Client: The target is a bacterial C_GCAxxG_C_C family protein: MSFKDYLGIKDSLIPRLATGFGGGIGRKGSLCGAFTGSIMAIGMKIGRTDPKDKEAVAKVYGKCREFWDQFEKEFGSNVCYNITGFHLDNEEERQKWLASGGMEKCAAIVEKTAQMLCDFFNEIK

The starting nanobody, numbered sequentially, is: QVQLVESGGGLVQAGGSLTLSCVASGRTSTIFVIGWFRQAPGKEREFVAAIGWVGGKTNYADSVKGRFTISRDDAKNTVYLQMNSLKPEETAVYYCAASDYVLIRTSESDYDYWGQGTQVTVSS

Consultant: Every structure and binding effect here is computed rather than measured.

Client: The first step is F32→Y + W53→T + V102→F. Binder F32 rests against target K105, A108, I109 and K112. Binder W53 contacts target T84, G102 and K105 and hydrogen-bonds to S100, while binder V102 meets target F75 and K112. Is predicted affinity enhanced over the start?

Consultant: No, greatly diminished, with no reliable pose. Losing tryptophan's broad ring may matter, but the changes can't be separated. The start remains the reference, the design to beat.

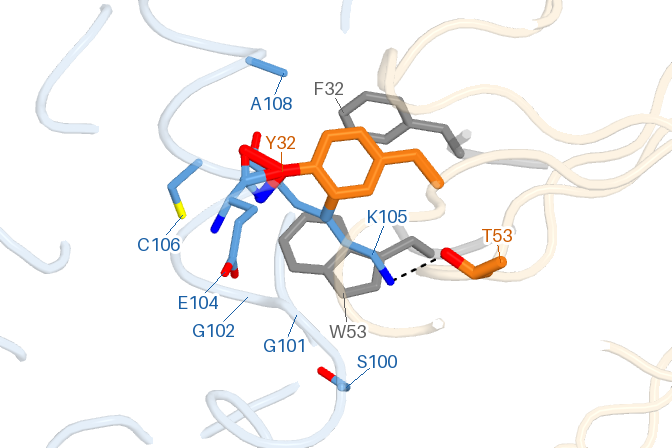
F32→Y and W53→T near target S100, K105 and A108, with old side chains gray, new ones orange and target residues blue. Here and below, any dashes link polar atoms that lie close in one sampled model; a bond that most other predictions lack is treated as absent in the text.

Client: Would I regret ordering I31→F + V54→L + L103→P? Binder I31 makes a backbone hydrogen bond with target K105, V54 touches target I83, and L103 lies against target E74, F75 and G76.

Consultant: Probably; predicted binding gets much worse. No convincing complex forms, so contacts can't identify the cause.

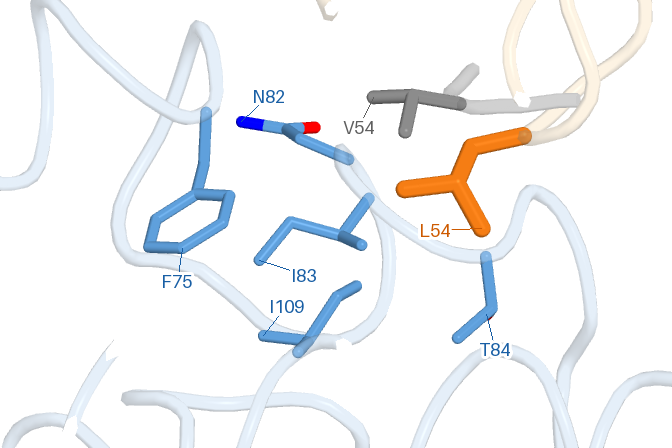
V54→L overlaid on the reference pose, near target F75, I83 and T84.

Client: Say what F32→E + W53→D does to the interaction. Both original rings contact target K105.

Consultant: It loosens the modelled interaction drastically, leaving no dependable pose. Acids might seem to suit a lysine, but the rings probably cover its hydrocarbon stem and nearby nonpolar surface, where burying charge is costly.

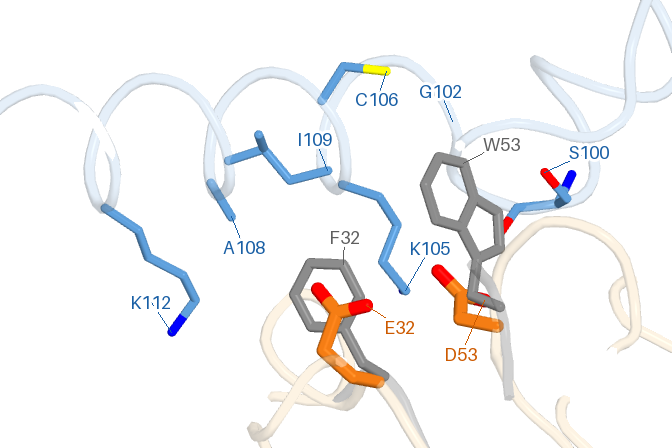
W53→D and F32→E overlaid on the reference pose, near target S100, K105 and I109.

Client: In CDR1, S29 touches target E104, and both S29 and I31 form backbone hydrogen bonds with target K105. Does S29→R + I31→V enhance affinity?

Consultant: Yes, predicted affinity rises, and this becomes the reference. R29 keeps the K105 bond, forms a salt bridge with target E104, touches G101 and hydrogen-bonds to L98's backbone. Binder T30 now meets E104, while V31 only grazes K105. The charge pairing plausibly helps, though neither change is isolated.

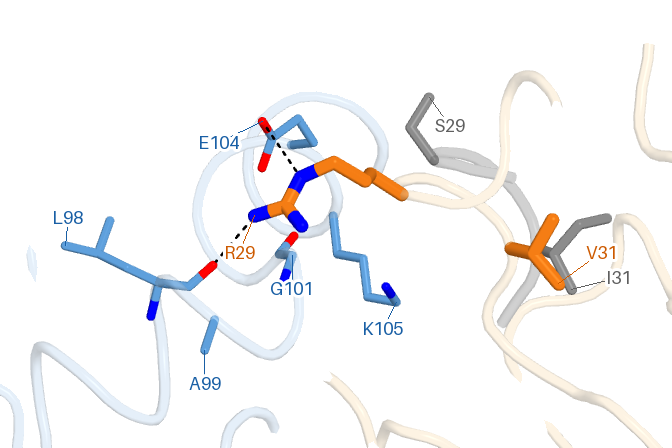
S29→R and I31→V near target L98, G101, E104 and K105.

Client: Is T30→E + V31→G + V54→F an order I'd regret? The outgoing residues touch target E104, K105 (faintly) and I83, respectively.

Consultant: Probably; expected binding falls steeply, with no settled pose. Repulsion from target E104, a floppier loop or crowding near I83 could each contribute.

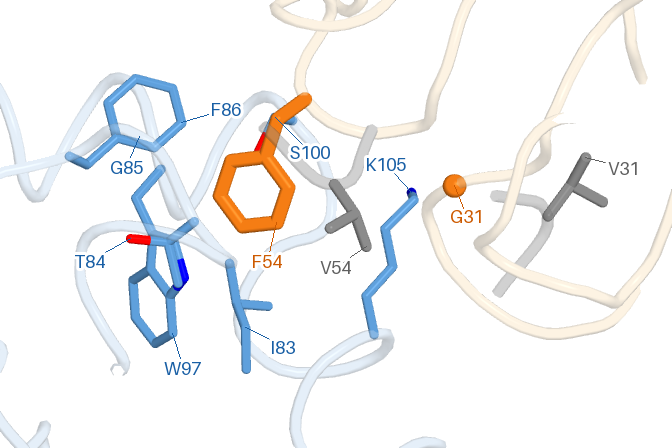
V54→F and V31→G overlaid on the reference pose, near target I83, T84 and K105.

Client: What does T28→Q + L103→P do? Binder T28 skims target K105, and L103 covers target E74 through G76.

Consultant: It loosens the predicted interaction. Q28 still skims K105, but P103 only brushes target K73 and E74, and binder T30 loses E104. Proline probably lacks leucine's reach toward F75.

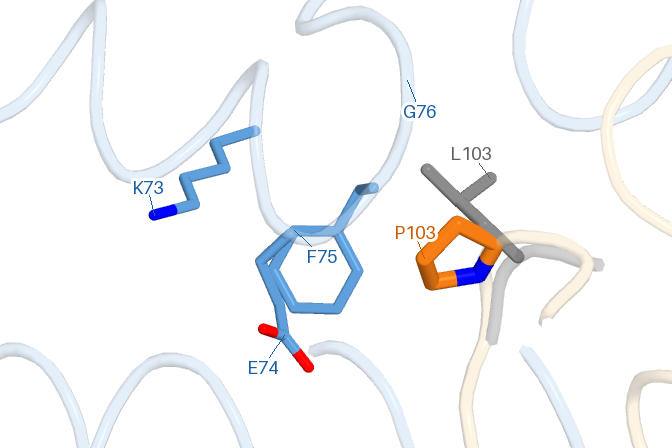
L103→P near target K73, E74, F75 and G76.

Client: Does R29→F + L103→I enhance affinity? Binder R29 pairs with target E104, and L103 still lies on the F75 patch.

Consultant: No, computed affinity is sharply diminished, and no credible pose emerges. Phenylalanine cannot form the salt bridge, and isoleucine's earlier branching may fit poorly; either could be responsible.

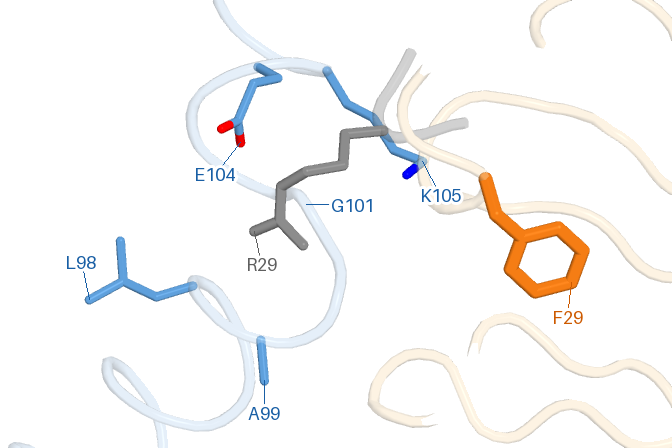
R29→F overlaid on the reference pose, near target L98, E104 and K105.

Client: Would I regret R29→K + G55→N + V102→F? Binder R29 engages target L98, G101, E104 and K105. G55 shares a backbone hydrogen bond with target I83, and V102 touches target F75 and K112.

Consultant: No, predicted binding improves, giving a new reference. F102 spreads across target E74, F75, A108, I109 and K112. N55 keeps the I83 bond and adds target N82. K29 retains E104 contact and the K105 bond, without a salt bridge in this model, and binder T30 leaves E104. The larger ring may fill a nonpolar patch better, though the gain belongs to the trio.

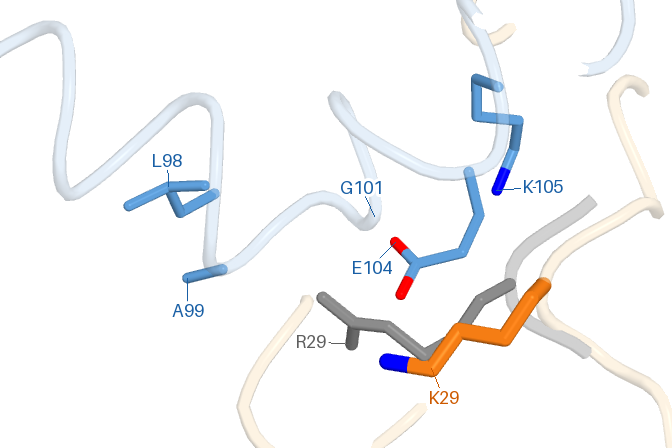
R29→K near target L98, G101, E104 and K105.

Client: Say what F32→W + F102→L does. Both phenylalanines contact target A108 and I109.

Consultant: It greatly loosens the modelled interaction, and no trustworthy pose remains. Enlarging one residue while shrinking the other may spoil their joint fit.

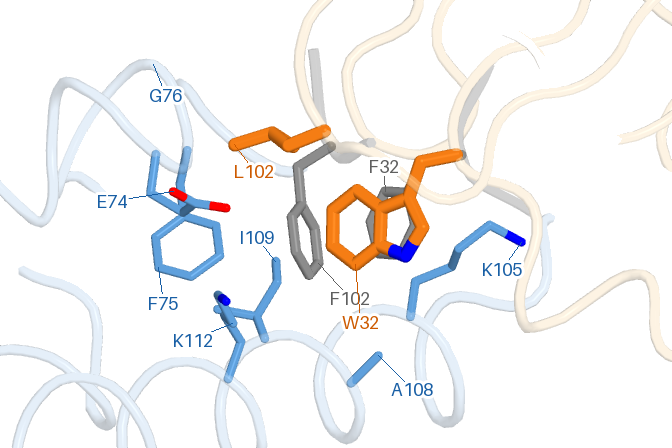
F102→L and F32→W overlaid on the reference pose, near target F75, A108 and I109.

Client: In CDR2, V54 touches target I83, while N55 touches N82 and bonds to I83's backbone. Does V54→I + N55→G enhance affinity?

Consultant: Yes, it's predicted to, and this becomes the reference. I54 reaches target F75 as well as I83, and G55 keeps the backbone bond while giving up N82. Isoleucine's extra carbon probably extends the hydrophobic contact, and asparagine's side chain seems dispensable.

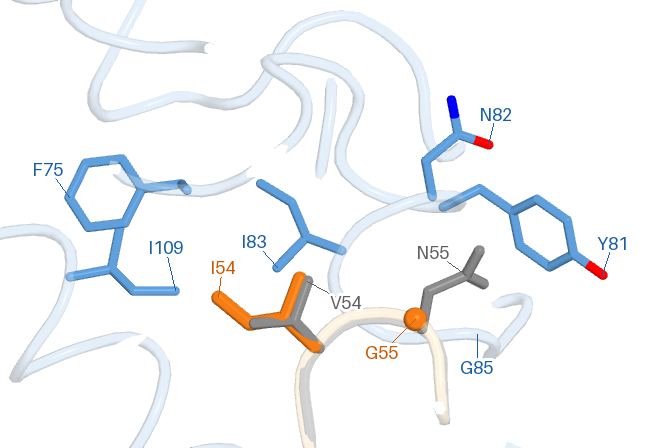
N55→G and V54→I near target F75, N82 and I83.

Client: Would I regret W53→Q + F102→W? Binder W53 sits against target T84, G102 and K105 and bonds to S100; F102 covers target F75, A108, I109 and K112.

Consultant: Probably; predicted binding is far worse, without a reliable pose. Glutamine can hydrogen-bond but offers less surface, and tryptophan may be oversized at 102.

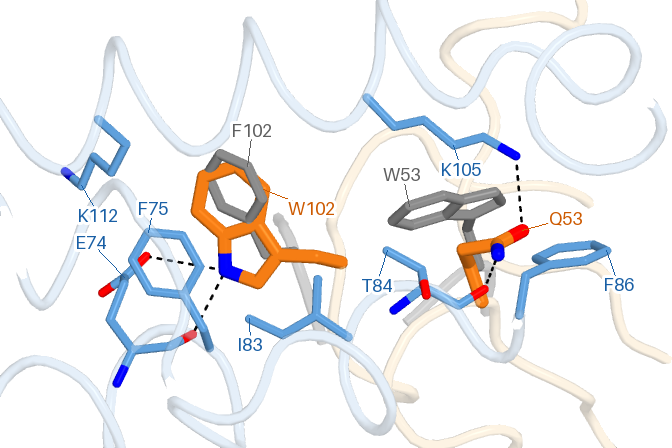
W53→Q and F102→W overlaid on the reference pose, near target F75, T84 and K105.

Client: What does T30→I + L103→K do? Binder T30 lightly brushes target E104 and K105, and L103 rests on target E74, F75 and G76.

Consultant: It loosens the computed interaction. I30 makes no lasting contact. K103 touches E74 and hydrogen-bonds to target K73's backbone but loses F75 and G76, suggesting that the new bond doesn't repay the lost packing.

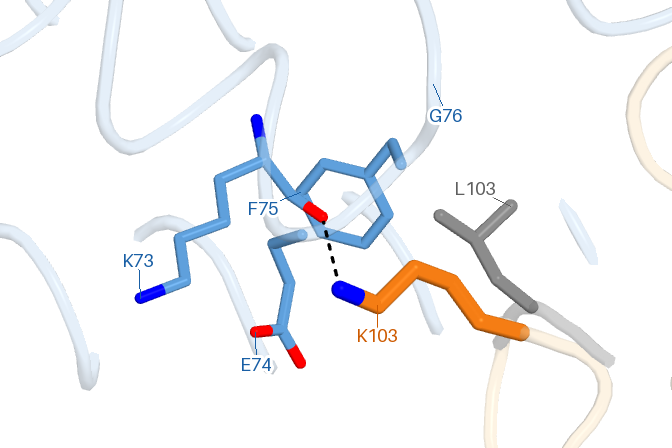
L103→K near target K73, E74, F75 and G76.

Client: Does F32→S + F102→Y enhance affinity? The existing rings share target A108 and I109, with F32 also on K105 and F102 on F75 and K112.

Consultant: No, predicted affinity plunges, and the pose is uncertain. Serine removes a ring and tyrosine adds a hydroxyl, either of which may disturb this largely nonpolar contact.

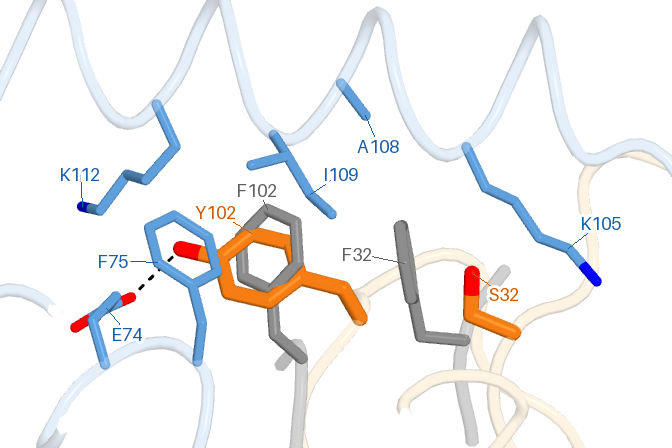
F102→Y and F32→S near target F75, K105, A108 and I109.

Client: Would I regret F32→Y + W53→E + F102→I? These replace the rings over target I109, T84 and F75, respectively.

Consultant: Probably; expected binding is much worse, with no convincing placement. Lost aromatic surface is a plausible cause, but no single change can be blamed.

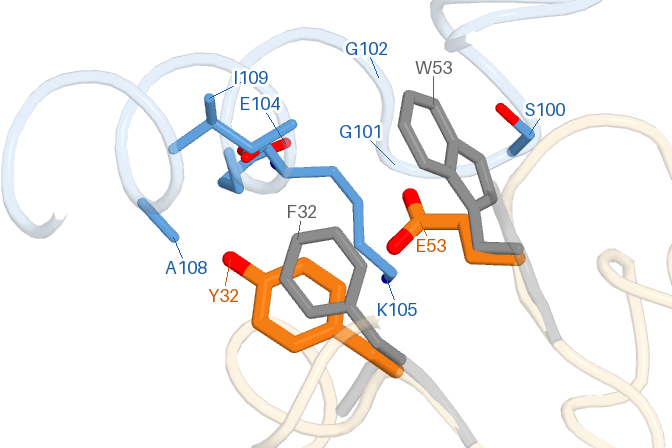
W53→E and F32→Y overlaid on the reference pose, near target S100, K105 and I109.

Client: Say what K29→E + F32→Y + F102→V does. In the reference, K29 forms a salt bridge with target E104, and both phenylalanines contact target A108 and I109.

Consultant: It severely loosens the predicted interaction, leaving no dependable pose. E29 would probably repel E104, valine covers less surface, and tyrosine's hydroxyl may not fit.

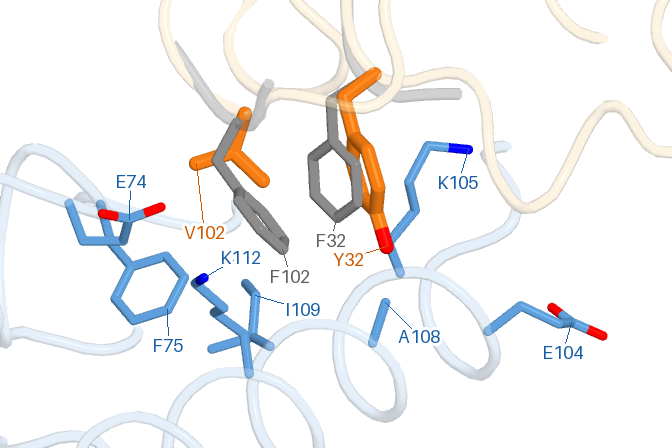
F102→V and F32→Y overlaid on the reference pose, near target F75, A108 and I109.

Client: Which design comes out best?

Consultant: The one carrying S29→K + I31→V + V54→I + V102→F. It is predicted to bind far better than the start, with moderate confidence in the interface.

Its sequence is: QVQLVESGGGLVQAGGSLTLSCVASGRTKTVFVIGWFRQAPGKEREFVAAIGWIGGKTNYADSVKGRFTISRDDAKNTVYLQMNSLKPEETAVYYCAASDYFLIRTSESDYDYWGQGTQVTVSS

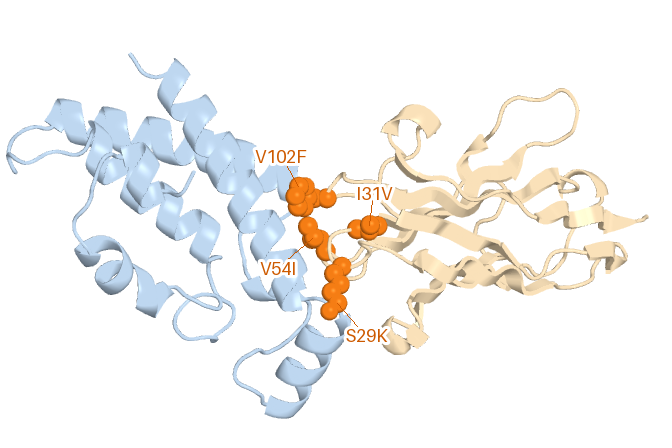
The final complex, with the target pale blue, the binder pale orange and side chains differing from the start as orange spheres.

Client: What does this target want from a binder?

Consultant: The predictions favor hydrophobic coverage of target F75, I83, A108 and I109, supplied by binder F32, I54, F102 and L103. They also favor binder W53 against target T84, G102 and K105, hydrogen-bonded to S100. Binder position 29 suits lysine or arginine opposite target E104. Backbone bonds run from binder 29 and 31 to target K105, and from binder 55, where glycine suffices, to target I83.

They disfavor replacing F32, W53, F102 or L103, even with similar residues, and putting acids near target E104. Since changes always come in groups, these preferences remain inferences for any single position.